Interviewer: The target is a muconolactone isomerase domain-containing protein from Bacteroidota, possibly just one domain of it: MKRIIVDIVSNLDAIPNLQDLLPLEFAASLALKEKGVLENLFTKEDRMGAVLIFQDLELEQAKDAVSKLPLFDYFEKVEYFEVSKHF

The starting binder is a nanobody: QVKLEESGGGLVQAGRSLRLSCAASEHLSSFIFLGWFRQAPGKERESVAVIIWDGSFTSYADSVKGRFTISRDNAKKTLYLQMNSLKPEDTAVYYCAALSEESGFKWSWGQGTQVTVSS

With each chain numbered sequentially, not by an antibody scheme, where do they meet?

Designer: Mostly on a helical surface of the target, where L12, L18, L22, P23, F26, A27 and L30 form a hydrophobic patch bordered by Q19, D20, E34 and loop residue R47. All three binder CDRs take part. The structures and outcomes here are model predictions, and experiments might show different effects on binding.

Interviewer: The first round is F57Y/F105H, in CDR2 and CDR3. What happens?

Designer: The pair ranks worse, so the starting design remains the incumbent. Binder F57 lies against target L12, L18, L22 and R47, and binder F105 against A27 and L30. The variant cannot be placed reliably. Adding polar groups at largely greasy sites may be costly, but neither mutation can be singled out.

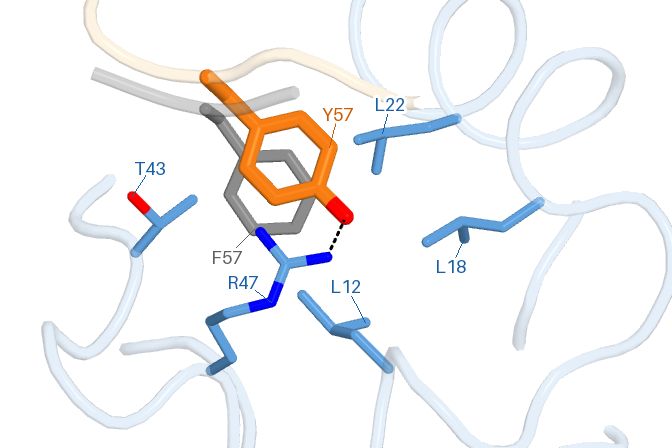
F57Y near target L12, L18, L22, T43 and R47, with the old side chain gray, the new one orange and target residues blue. Each close-up shows one of several predicted models, with close polar atoms joined by dashes; the text goes by what most predictions agree on, which may be fewer bonds.

Interviewer: And F33Y/S59T, in CDR1 and CDR2?

Designer: The calculation strongly disfavors it. Binder F33 rests on target L22, P23 and F26, while binder S59 touches L18 and Q19 and hydrogen-bonds to the Q19 backbone. The mutations add a hydroxyl and a methyl, respectively, but with no dependable pose their effects cannot be traced.

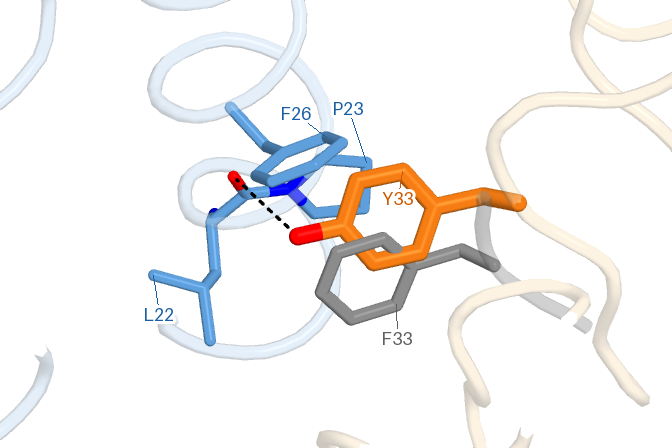
F33Y beside target L22, P23 and F26.

Interviewer: What does E101Q do in CDR3?

Designer: The modelled interface improves, making this the incumbent. Binder E101 puts a negative charge close to target E34. Glutamine has nearly the same shape but is neutral, and it lies against E34 and hydrogen-bonds to it. A likely repulsion becomes an attraction.

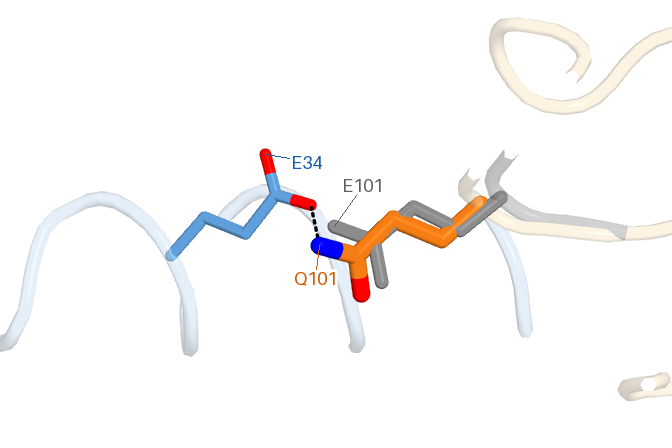
E101Q with target E34.

Interviewer: On that background, how does F57L fare?

Designer: It ranks far better and is carried forward. Leucine gives up the ring's contacts with target L12, L18 and R47, keeps L22 and reaches F26. I infer that a smaller, flexible hydrophobe fits this part of the patch more comfortably, and that fit matters more than the number of neighbors.

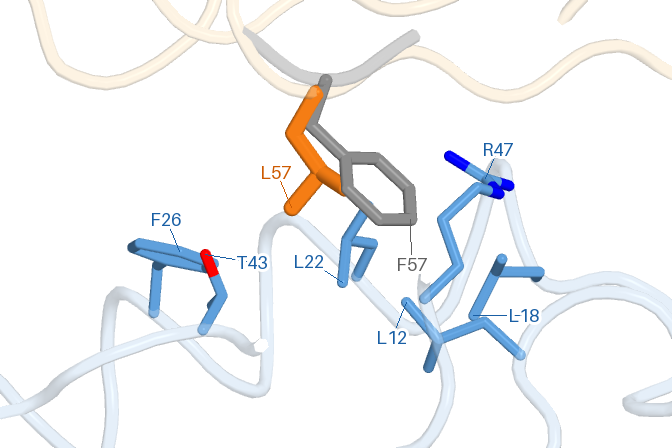
F57L among target L12, L18, L22, F26, T43 and R47.

Interviewer: What about F105I?

Designer: The ranking is about level, so F105 stays. Isoleucine still meets target A27 but loses L30, which binder Q101 now touches instead. That handover may compensate for the missing ring.

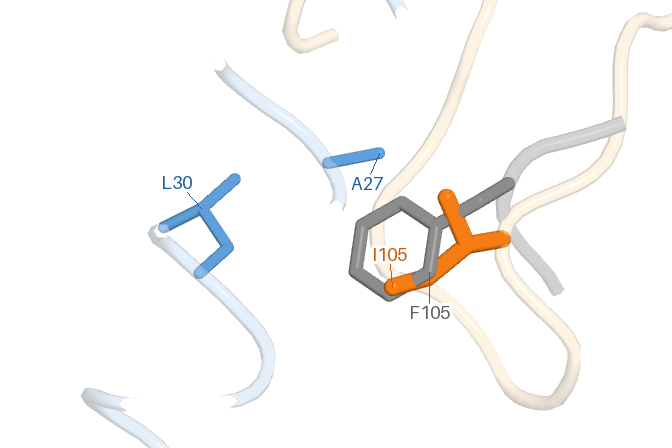
F105I next to target A27 and L30.

Interviewer: How does F33R/L57D come out?

Designer: It is heavily disfavored by the calculation. Both binder positions normally contact target L22 and F26, and the variant has no trustworthy pose. Charges are expensive to strip of water against a hydrophobic surface, which is a plausible cause, though the blame cannot be divided.

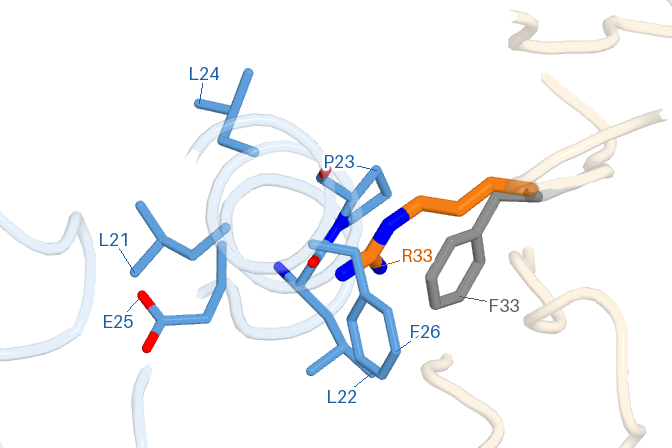
F33R, laid onto the earlier design's pose, with target residues L21 through F26.

Interviewer: And W107H, in CDR3?

Designer: The modelled interface deteriorates sharply. Binder W107 leans on target P23, whereas histidine meets L21 in a shifted pose, and binder V50 loses P23 too. Proline rings stack well on aromatic faces, so the broad tryptophan probably steadies the binder in a way the smaller, more polar histidine cannot.

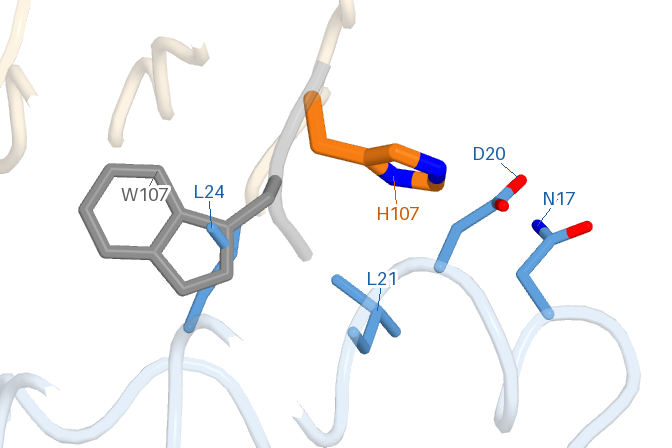
W107H, with the old binder laid onto the new pose, near target N17, D20, L21 and L24.

Interviewer: What comes of F33W/L57E?

Designer: It ranks far worse. Binder W33 keeps target L22, P23 and F26, and E57 trades leucine's hydrophobic contacts for a salt bridge with target R47. Meanwhile binder T58 loses its backbone hydrogen bond to R47, and binder L99 leaves P23. Extra bulk, the new charge or both could be responsible, and the salt bridge does not rescue the pair.

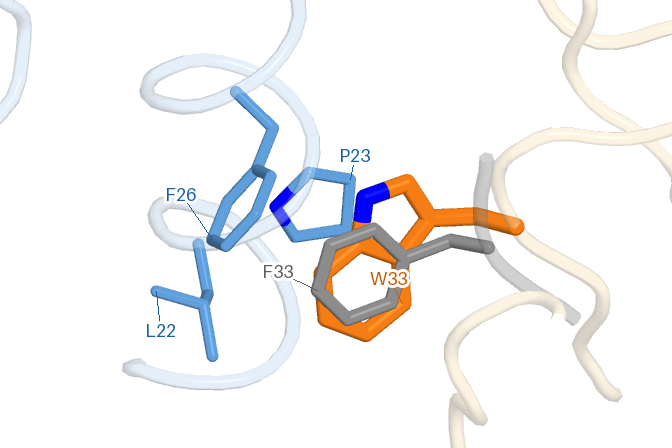
F33W against target L22, P23 and F26.

Interviewer: What is the effect of S59L?

Designer: The calculation disfavors it by a wide margin. Leucine adds target L22 to the contacts with L18 and Q19, but cannot make serine's hydrogen bond. Nearby, binder L57 loses F26, and T58 loses its bond to target R47. The larger side chain seems to push its CDR2 neighbors out of place.

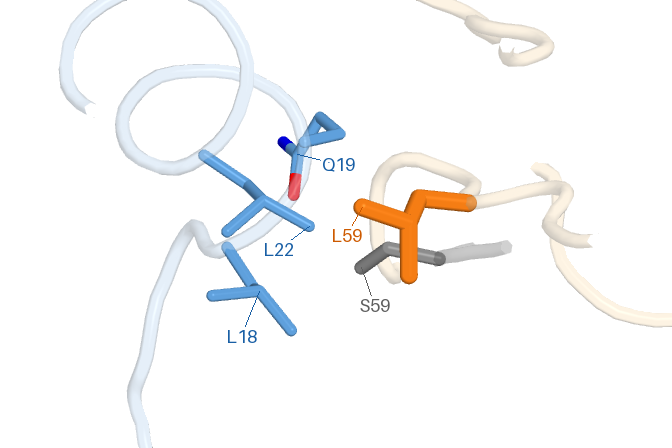
S59L beside target L18, Q19 and L22.

Interviewer: And I52L, also in CDR2?

Designer: It makes no real difference, and I52 is retained. Both isomers touch target F26, so moving the side chain's branch point apparently matters little.

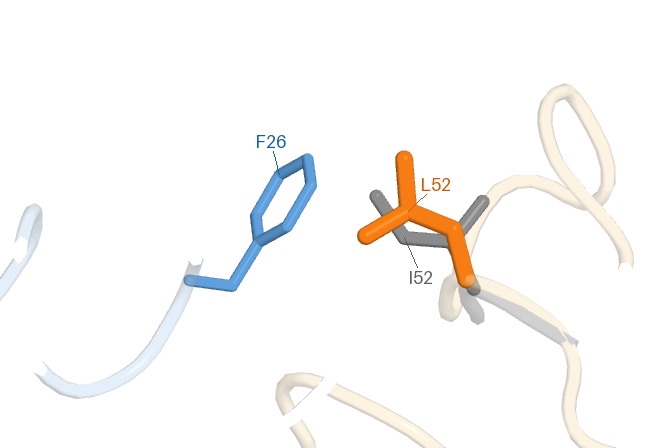
I52L with target F26.

Interviewer: How does F33M do?

Designer: It ranks worse. Methionine holds target L22 and P23 but not F26. Binder V50 also loses P23, while L57 picks up target L12 and R47. A flexible chain is probably a poor substitute for a flat ring here, even though it is hydrophobic.

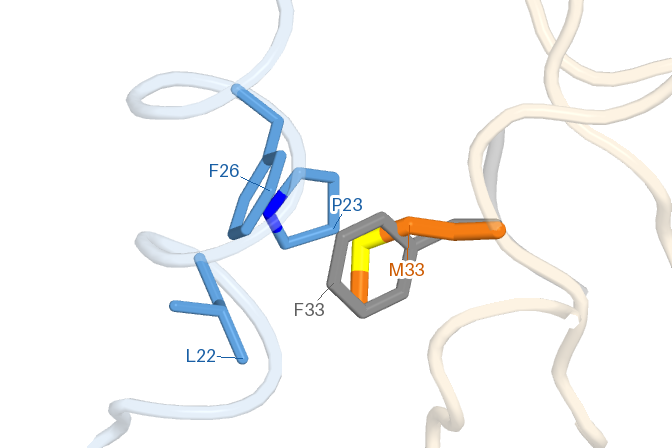
F33M near target L22, P23 and F26.

Interviewer: What about S59T by itself?

Designer: The modelled interface deteriorates. Threonine still touches target L18 and Q19, but the hydrogen bond to the Q19 backbone disappears although a hydroxyl remains. Its branched shape may be awkward in a tight space.

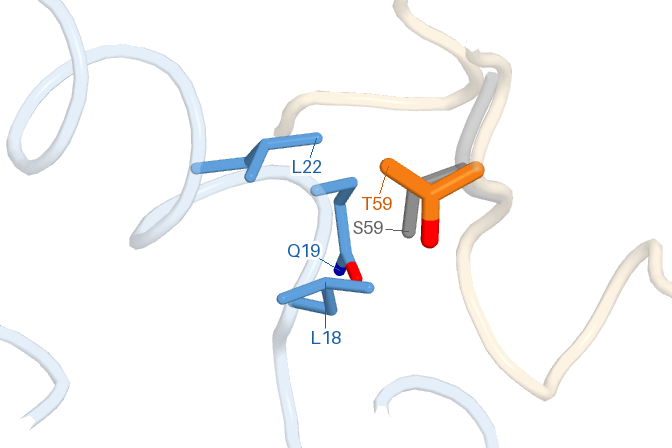
S59T alongside target L18, Q19 and L22.

Interviewer: Where does F33I land?

Designer: It ranks much worse. Isoleucine reaches target L22, P23 and F26, just as phenylalanine does, but its surroundings rearrange. Binder V50 loses P23, L57 exchanges F26 for target L12 and R47, and F105 gains E34. This suggests that the shape at position 33 helps set how its neighbors sit.

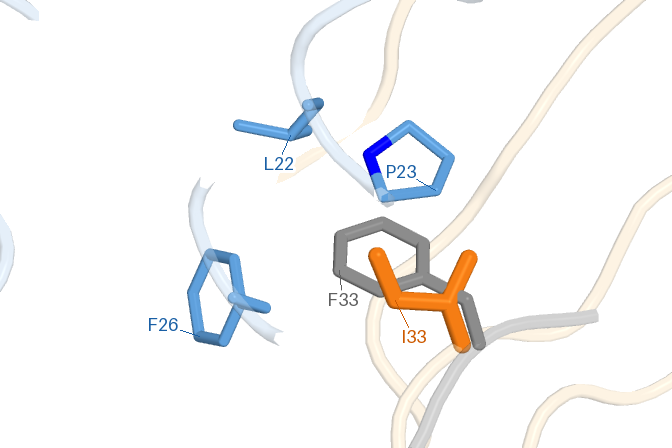
F33I facing target L22, P23 and F26.

Interviewer: And Q101H?

Designer: The calculation has no clear preference, so Q101 remains. Histidine likewise lies against target E34 and hydrogen-bonds to it. Either donor seems adequate opposite that acid.

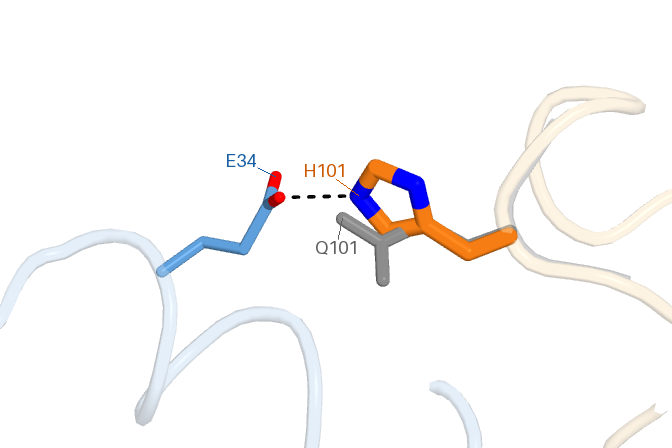
Q101H beside target E34.

Interviewer: What does F33Y do alone?

Designer: It is strongly disfavored. Tyrosine keeps target L22, P23 and F26, so the contacts do not explain the drop. Its hydroxyl may lack room or a polar partner. This mutation could have been enough to sink the earlier F33Y/S59T pair, although S59T carries a cost of its own.

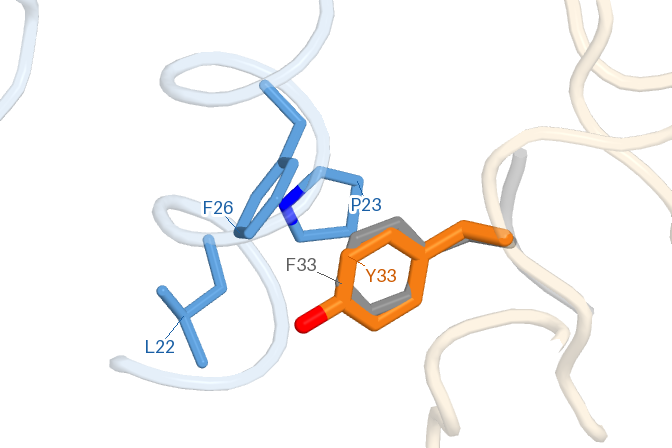
F33Y with target L22, P23 and F26.

Interviewer: How about S59A?

Designer: It is favored by the calculation and becomes the incumbent. Alanine stays against target L18 and Q19 while giving up the hydrogen bond. So that bond is dispensable, and the trouble with threonine and leucine is more likely their size. A lone methyl may fill the space without burying a polar group.

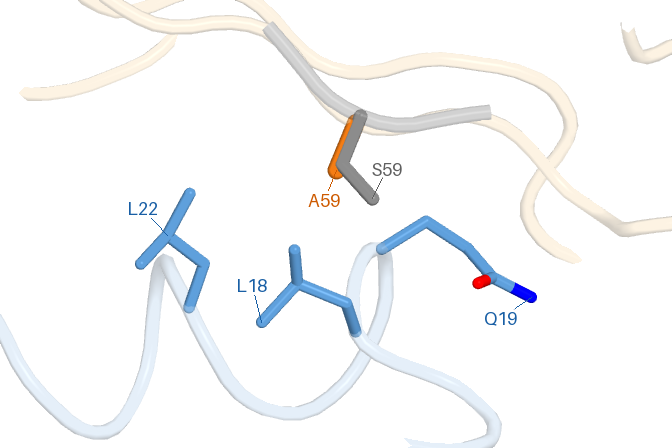
S59A near target L18, Q19 and L22.

Interviewer: From there, what does A59G give?

Designer: It ranks worse, so alanine stays. Glycine only grazes target L18, Q19 and L22. Binder A61 gains a backbone hydrogen bond to Q19, but binder I32 loses F26. Removing the methyl probably leaves a gap and loosens the backbone.

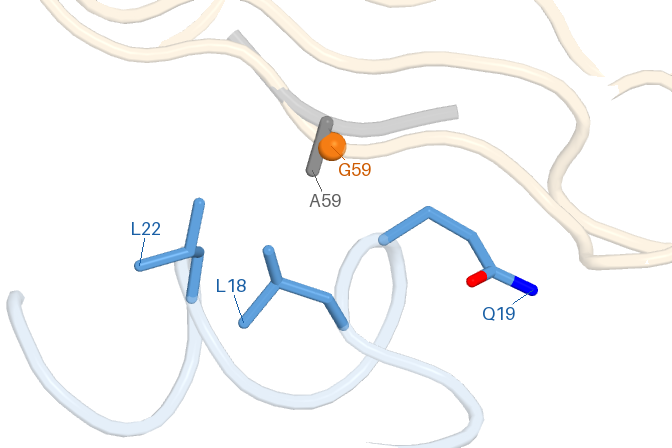
A59G by target L18, Q19 and L22.

Interviewer: And I52F/L99F, in CDR2 and CDR3?

Designer: The modelled interface improves, and both mutations are kept. Binder F52 meets target F26, as isoleucine does. Binder F99 keeps P23 and extends to A27, while V50 lets go of P23. The rings may cover the helix more fully, but neither mutation appears alone, so the credit belongs to the pair.

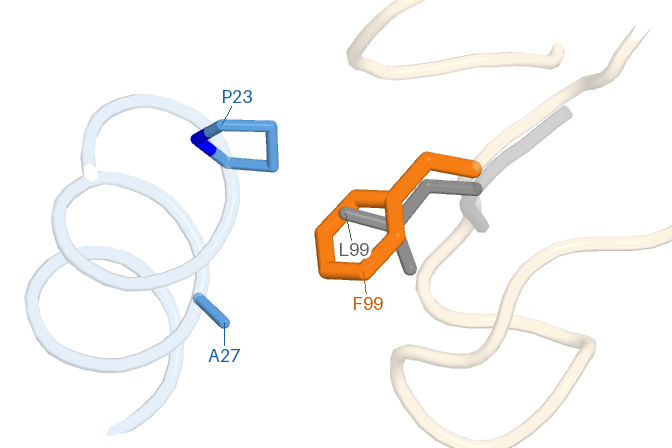
L99F against target P23 and A27.

Interviewer: Which design comes out best overall?

Designer: The one carrying I52F/F57L/S59A/L99F/E101Q. It ranks far better than the start, and its interface is predicted with confidence. Its sequence is: QVKLEESGGGLVQAGRSLRLSCAASEHLSSFIFLGWFRQAPGKERESVAVIFWDGSLTAYADSVKGRFTISRDNAKKTLYLQMNSLKPEDTAVYYCAAFSQESGFKWSWGQGTQVTVSS

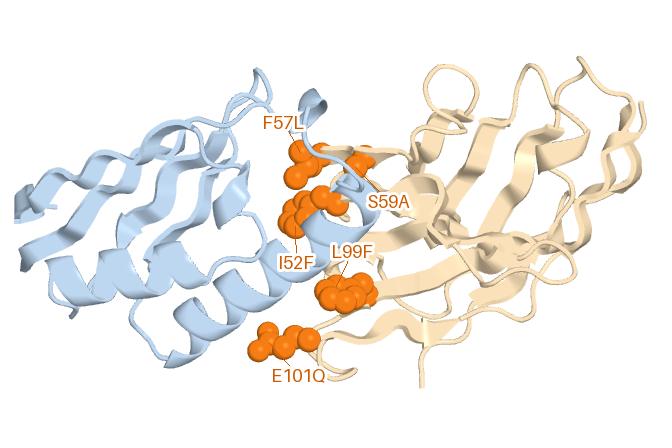
The final complex, with the target pale blue, the binder pale orange and the side chains that differ from the start as orange spheres.

Interviewer: What does this target want from a binder?

Designer: The predictions favor well-fitted hydrophobic cover over target L22, P23, F26, A27 and L30. Binder F33 is central, outranking methionine, isoleucine and tyrosine, and the large ring of W107 belongs on P23. Leucine is preferred to phenylalanine at 57, and phenylalanines at 52 and 99 are favored together. I32 and F105 complete the cover, with isoleucine tolerated at 105.

At the edges, the calculation favors alanine at binder position 59, against target L18 and Q19, and a donor such as glutamine or histidine at 101, opposite target E34. The best design also retains the hydrogen bonds from binder S47 to target D20 and from binder T58 to target R47.

The predictions argue against an acid facing E34, bulk or glycine at 59, and histidine at 107. Charges at 33 and 57 also look unpromising, even with a salt bridge on offer, though that evidence comes only from paired mutations.